Target, UPF0102 protein DC011_03305 from the Bacteroidota/Chlorobiota group: MTTKQELGAIGEATAADYLVDKGWTLLEQNYHFEKSEVDLVAYDGFCIVFVEVKTRQSTEFGYPDEGLSDGQLRRIQKAGAAWIYERKMDPSPTRVDLIGIVMDPGSDLPPVIEHLEGVDR

Starting nanobody binder, numbered sequentially like the target: QVQLQESGGGLVQAGGSLRLSCAASGRTSSVISMGWFRQAPGKEREFVATILLAIGPPYYTDSVKGRFTISRDNAKNTVYLQMNSLKPDDTAVYYCAASLSRNVTKLTEEAFDYWGQGTQVTVSS

Structure prediction before any mutation:
Amino acid sequence: MTTKQELGAIGEATAADYLVDKGWTLLEQNYHFEKSEVDLVAYDGFCIVFVEVKTRQSTEFGYPDEGLSDGQLRRIQKAGAAWIYERKMDPSPTRVDLIGIVMDPGSDLPPVIEHLEGVDR
Amino acid sequence: QVQLQESGGGLVQAGGSLRLSCAASGRTSSVISMGWFRQAPGKEREFVATILLAIGPPYYTDSVKGRFTISRDNAKNTVYLQMNSLKPDDTAVYYCAASLSRNVTKLTEEAFDYWGQGTQVTVSS
């Protein structure tokens, strides 16, 4: 396991806990469809939310990149649509969110979390 | 506290169908999901199916996919397990379970907070 993969796994776990702590329901983790992945699938009480998690080890340039490229977004939406079909979900509003996490494994400081809702809007 | 009462178990021929019901009572407003586990003689209790009460995505163990359907009636605080194409290997005590956890990706006994007394399902060959 590479250091980059380890950081990503810790970041995804951090984001999952953050969402549960704010009262969302976590429906899926690391869903794959073809060459696409959705890091987390959650329900906020109104929408099914497909969540991309971006994690960095440093705050030298502030929070992680707050945007998704058009290609990244389309892959998340494709995997999200596949998830809805596979789980036979009733029609529900959907949304894509981005959670940026900055952490320093050598520090006692809590991670810094930035949650950007509706990056597909 | 949440109380769960199963019903609908019984004896059925292979290839037949049964519908189990689980009525929840008590402090049910905090329940996030409900589901079914089963325990065959001499075996560990195993996950069968679960459903979220708010949004309703069902989850099934592989051996029952396509044959069993979990559903809910929130007005009655009740979940159902429609079991079709029953096989002798489906013979077990079926337990209803309820979870208060908002992380529903874990489908093990430890993720469920409340349990019913169980209802026997026997599938004869």

All structures and binding outcomes here are computed predictions, not measurements.

## Variant 1

Problem: Binder Pro58 (CDR2) grazes target Arg87. Binder Arg102 (CDR3) lies against target Gly23 and Trp24 and hydrogen-bonds to Thr25 and the Gly23 and Leu26 backbones. What do p.Pro58Gly and p.Arg102Leu do?

Solution: Predicted affinity falls sharply, and no reliable pose emerges. Leucine's side chain cannot hydrogen-bond, a plausible cause, although glycine's flexibility may contribute.

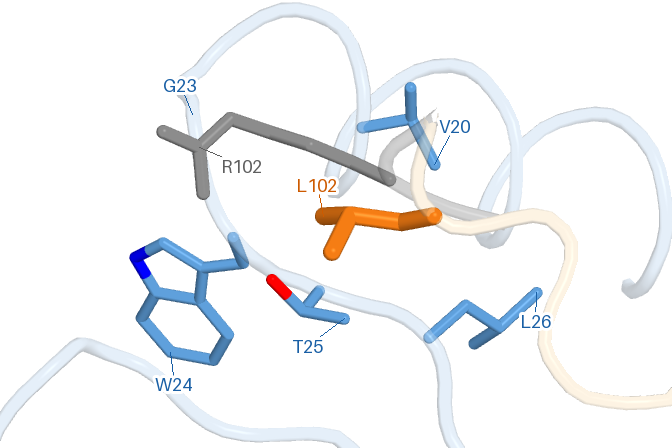
The p.Arg102Leu substitution overlaid on the earlier pose, with the old side chain gray, the new orange and target residues, including Gly23 and Thr25, blue. These views use one predicted model apiece and draw its polar contacts as dashes; only those that persist from model to model count as bonds in the text.

## Variant 2

Problem: Binder Asn103 rests against target Leu26, beside Arg102's hydrogen bonds. How does p.Arg102Leu fare with p.Asn103Asp?

Solution: It ranks far worse than the start and cannot be placed confidently. Arginine's removal is again suspect, though not isolated.

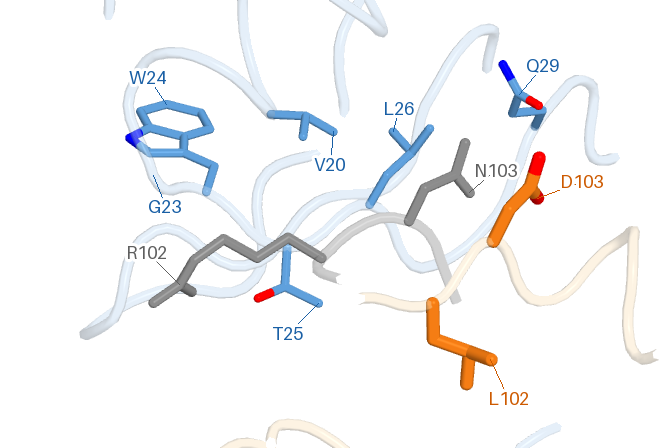
Overlay of p.Arg102Leu and p.Asn103Asp on the earlier pose, near target Gly23 to Leu26.

## Variant 3

Problem: In CDR3, binder Val104 touches target Leu27 and pairs backbones with Leu26, while binder Ala111 makes no lasting contact. What follows from p.Val104Leu and p.Ala111Thr?

Solution: The pair ranks better and is kept. Leu104 retains the backbone bond but leaves target Leu27, which binder Tyr59 now leans on. Binder Pro58 gains a backbone hydrogen bond to target Arg87, and binder Arg102 settles against target Thr25. These adjustments may explain the gain, but neither substitution can be credited alone.

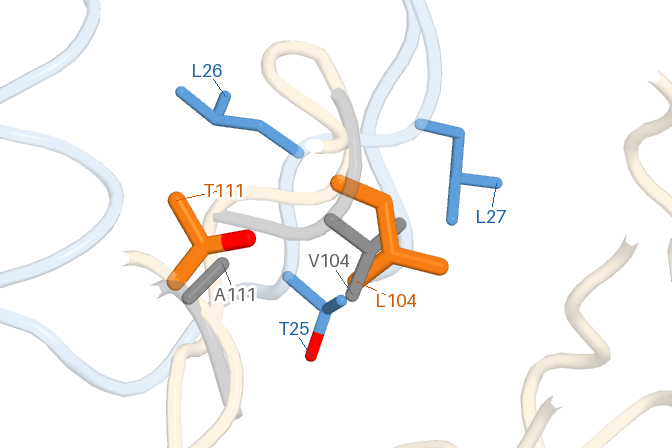
View of p.Val104Leu and p.Ala111Thr, with target Thr25, Leu26 and Leu27.

## Variant 4

Problem: Binder Leu52 (CDR2) sits against target Thr25. What does the shorter side chain of p.Leu52Val bring?

Solution: Predicted affinity rises, so the substitution stays. Val52 only brushes target Leu27, and binder Arg102 loses its packing against target Thr25. The contacts do not explain the improvement.

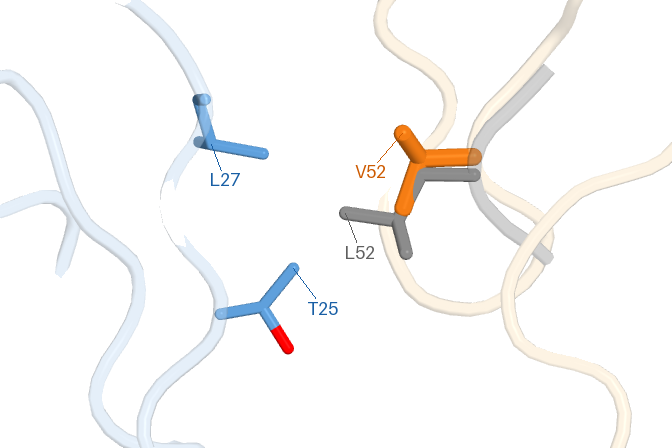
The p.Leu52Val substitution beside target Thr25 and Leu27.

## Variant 5

Problem: Binder Arg102 still hydrogen-bonds to target Gly23, Thr25 and Leu26. What happens with p.Arg102Tyr alone?

Solution: It is predicted to be very harmful, leaving no dependable pose. This isolates position 102: a rigid ring probably cannot reproduce arginine's flexible reach and hydrogen bonding.

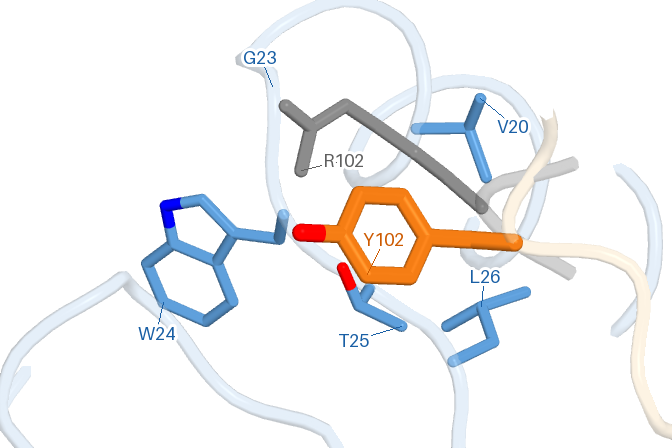
Overlay of p.Arg102Tyr on the earlier pose, near target Gly23 to Leu26.

## Variant 6

Problem: Binder Asn103 contacts target Leu26. How does the longer amide of p.Asn103Gln compare?

Solution: It ranks worse than the best design so far. Gln103 keeps target Leu26 and adds Val20, while binder Ile55 and Pro57 gain target Ile48 and Arg87, respectively. These added contacts leave the decline unexplained.

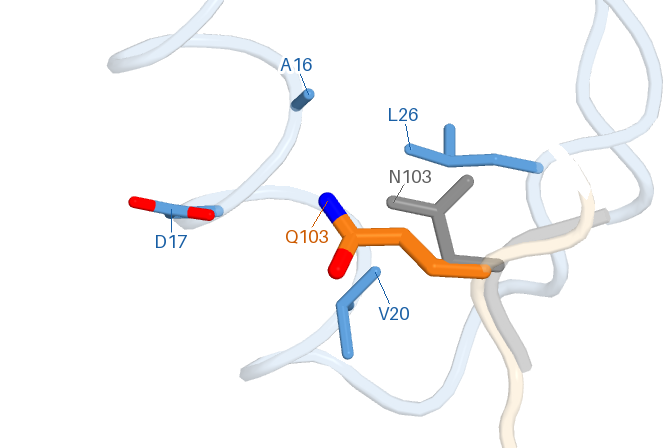
The p.Asn103Gln substitution with target Ala16, Asp17, Val20 and Leu26.

## Variant 7

Problem: Binder Ile55 (CDR2) nestles against target Tyr43 and Met89 and shares a backbone hydrogen bond with Asp90. What does p.Ile55Phe do?

Solution: It is predicted to diminish binding. Phe55 preserves those contacts and also reaches target Leu27 and Ile48. Lost contact is no explanation, but this hydrophobic patch may prefer isoleucine's branched shape.

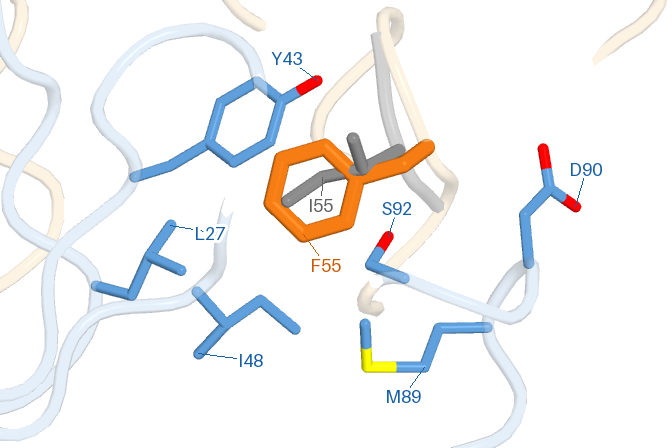
View of p.Ile55Phe among target Leu27, Tyr43, Ile48 and Met89.

## Variant 8

Problem: Binder Ile55 touches target Tyr43 and Met89, and binder Leu104 pairs backbones with target Leu26. What comes of p.Ile55Tyr with p.Leu104Ser?

Solution: The variant ranks far worse, with no trustworthy pose. A bulky ring at 55 and lost hydrophobic bulk at 104 could each contribute.

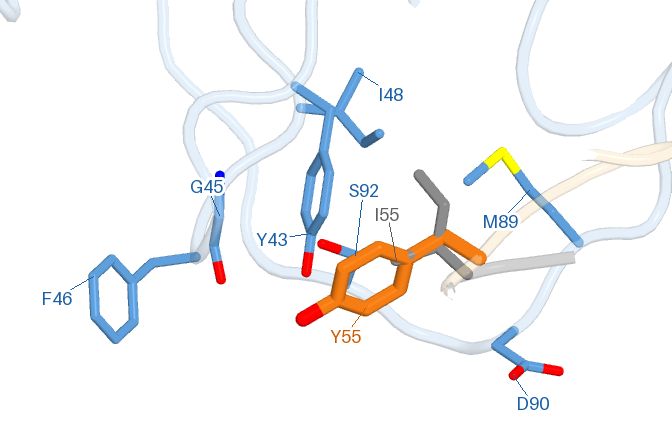
Overlay of p.Ile55Tyr on the earlier pose, near target Tyr43, Ile48 and Met89.

## Variant 9

Problem: Binder Pro57 (CDR2) meets target Met89, and binder Thr105 (CDR3) lies along target Leu26, Glu28 and Gln29. How do p.Pro57Arg and p.Thr105Tyr fare?

Solution: Predicted affinity falls. Arg57 forms a salt bridge with target Glu28 and contacts Trp83, Met89 and the likewise positive Arg87. Tyr105 retains only target Gln29. Charge repulsion or lost packing may outweigh the bridge.

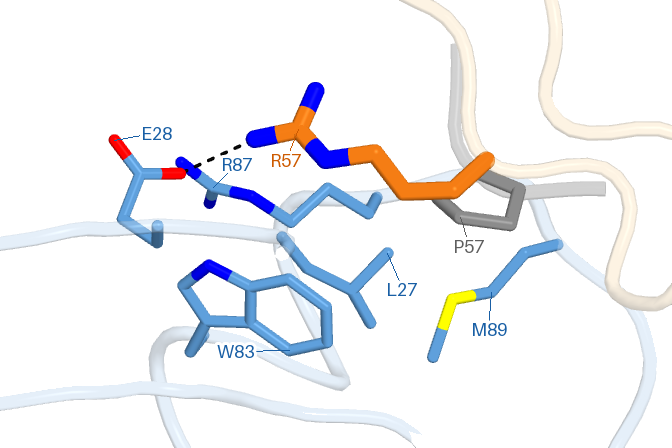
The p.Pro57Arg substitution among target Glu28, Trp83, Arg87 and Met89.

## Variant 10

Problem: Binder Ile32 (CDR1) skims target Thr25, while binder Ile55 engages target Tyr43, Met89 and Asp90. What results from p.Ile32Ser and p.Ile55Glu?

Solution: Together they are predicted to be harmful. Ser32 has no persistent contact, Glu55 makes only a backbone hydrogen bond to target Tyr43, and binder Tyr59 loses its bond to target Leu27. Although binder Pro57 gains target Leu27 and Tyr43, a charge at 55 probably suits this hydrophobic patch poorly.

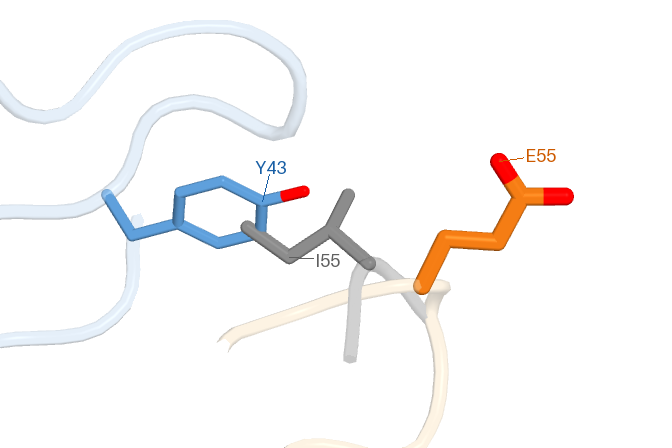
View of p.Ile55Glu by target Tyr43, with the old binder overlaid on the new pose.

## Variant 11

Problem: With binder Ile55 still against target Tyr43, Met89 and Asp90, what does the uncharged p.Ile55Gln do?

Solution: It ranks worse. Gln55 touches target Tyr43, Ile48 and Met89, and binder Pro57 gains target Leu27, but the Asp90 backbone bond disappears. Isoleucine's shape and nonpolar character both seem to matter.

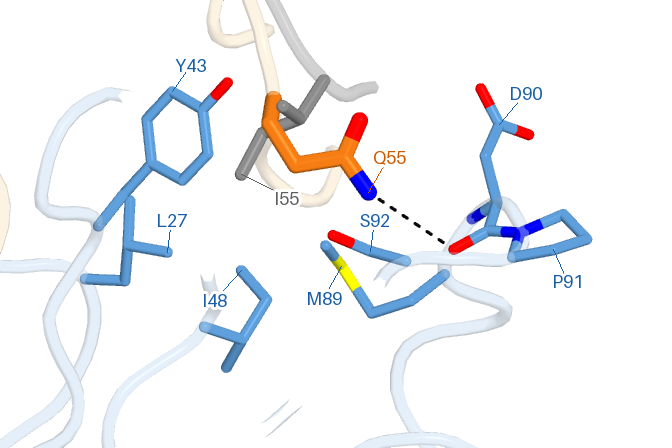
The p.Ile55Gln substitution with target Tyr43, Ile48, Met89 and Asp90.

## Variant 12

Problem: Binder Gly56 (CDR2) just reaches target Met89, and binder Thr105 contacts target Leu26, Glu28 and Gln29. What about p.Gly56Arg with p.Thr105His?

Solution: Predicted affinity falls steeply, and the binder's placement becomes uncertain. Either larger side chain could crowd the interface, and replacing glycine may strain its loop.

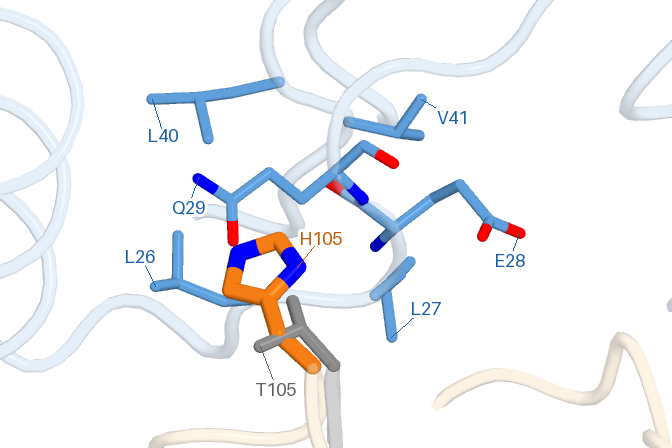
Overlay of p.Thr105His on the earlier pose, near target Leu26 to Gln29.

## Variant 13

Problem: Binder Pro57 touches target Met89, while binder Thr105 spans target Leu26, Glu28 and Gln29. How do p.Pro57Leu and p.Thr105Val compare?

Solution: They are predicted to boost binding and are carried forward. Leu57 reaches target Leu27, Trp83, Arg87 and Met89, while Val105 keeps Glu28 and Gln29. Binder Ala54 and Arg102 gain packing against target Tyr43 and Thr25, respectively. Leucine plausibly fills a largely hydrophobic site without adding charge, though valine's share is unknown.

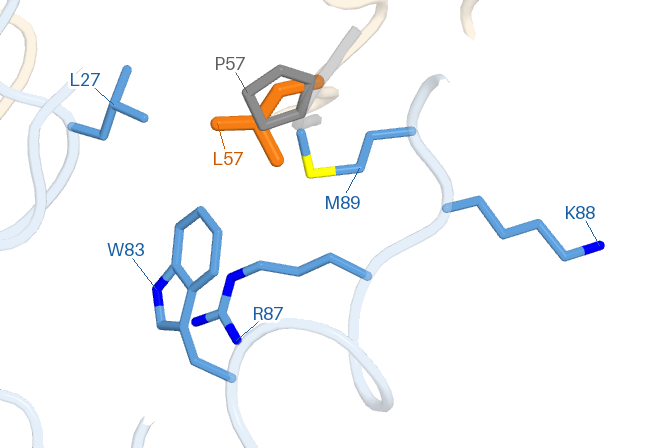
View of p.Pro57Leu among target Leu27, Trp83, Arg87 and Met89.

## Variant 14

Problem: Binder Pro58 now brushes target Lys88, and binder Arg102 engages target Gly23 through Leu26. What do p.Pro58Gln and p.Arg102Val bring?

Solution: The variant ranks worse than the best design so far. Gln58 gains packing and a backbone bond with target Lys88. Val102 touches target Val20 and keeps the Leu26 bond but abandons Gly23 through Thr25, and binder Ala54 and Ile55 lose packing. Arginine's lost contacts probably outweigh the gains.

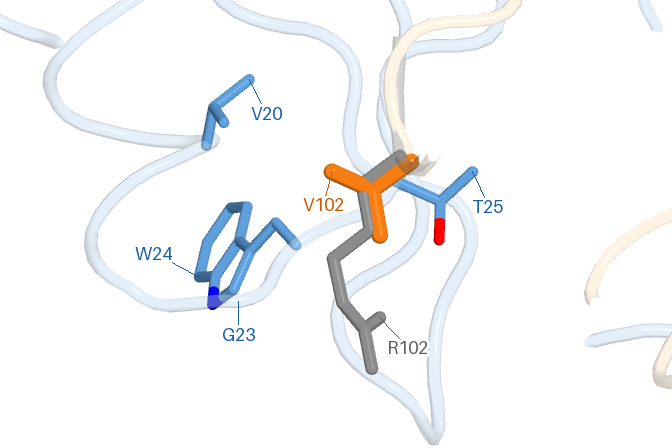
The p.Arg102Val substitution with target Val20, Gly23, Trp24 and Thr25.

## Variant 15

Problem: Binder Val52 grazes target Leu27, and binder Gly56 skims target Lys88 through Asp90. What follows from p.Val52Ile and p.Gly56Leu?

Solution: The pair is predicted to be harmful. Ile52 remains marginal and Leu56 finds no stable partner. Binder Ala54 loses target Tyr43, and binder Ile55 loses target Leu27 and Met89. Glycine may permit the loop shape that seats these neighbors.

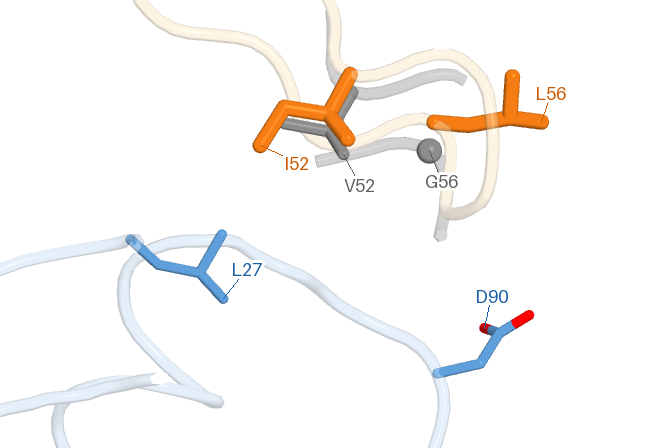
View of p.Val52Ile and p.Gly56Leu, with target Leu27 and Asp90.

## Variant 16

Problem: Binder Ala54 (CDR2) rests on target Tyr43, and binder Leu57 on target Leu27, Trp83, Arg87 and Met89. How do p.Ala54Ile and p.Leu57Phe fare?

Solution: They rank far worse. Both positions keep their partners, but binder Ile55 and Arg102 lose packing against target Met89 and Thr25, respectively. Extra bulk may displace the loops, though the contacts hardly explain so large a drop.

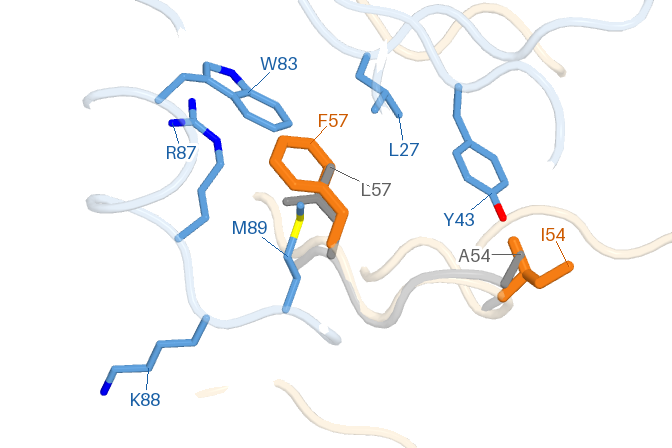
The p.Ala54Ile and p.Leu57Phe substitutions near target Tyr43, Trp83 and Met89.

## What the target wants

The overall best design, variant 13, ranks far better than the start and carries p.Leu52Val, p.Pro57Leu, p.Val104Leu, p.Thr105Val and p.Ala111Thr.

Final sequence: QVQLQESGGGLVQAGGSLRLSCAASGRTSSVISMGWFRQAPGKEREFVATIVLAIGLPYYTDSVKGRFTISRDNAKNTVYLQMNSLKPDDTAVYYCAASLSRNLVKLTEETFDYWGQGTQVTVSS

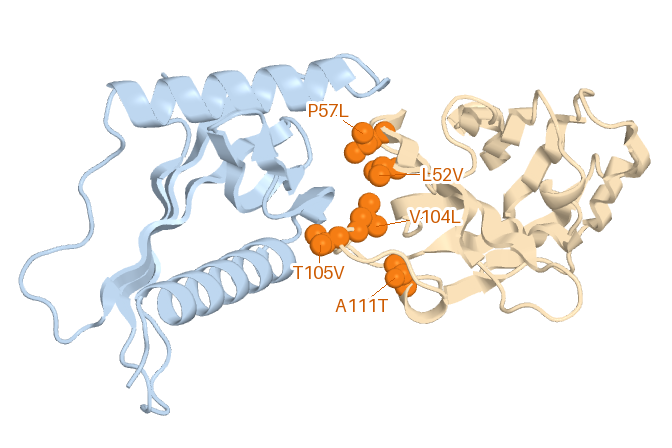
The final complex, with the target pale blue, the binder pale orange and changed side chains as orange spheres.

In CDR3, the predictions favor arginine at 102 for hydrogen bonding along target Gly23 to Leu26, and asparagine over glutamine at 103. Binder Leu104 pairs backbones with target Leu26, and the compact binder Val105 meets target Glu28 and Gln29, though neither was tested alone.

In CDR2, they favor aliphatic Ile55 and Leu57 against the target patch of Leu27, Tyr43, Trp83 and Met89, alongside the binder's small Val52, Ala54 and Gly56. Binder Tyr59 adds a hydrogen bond to the target Leu27 backbone, and framework Arg72 a salt bridge with target Asp90.

The predictions disfavor replacing binder Arg102 or putting aromatic or polar side chains at 55. Paired substitutions also caution against enlarging 54 or 56, arginine at 57, and rings at 57 or 105. Additional contacts alone do not ensure higher predicted affinity.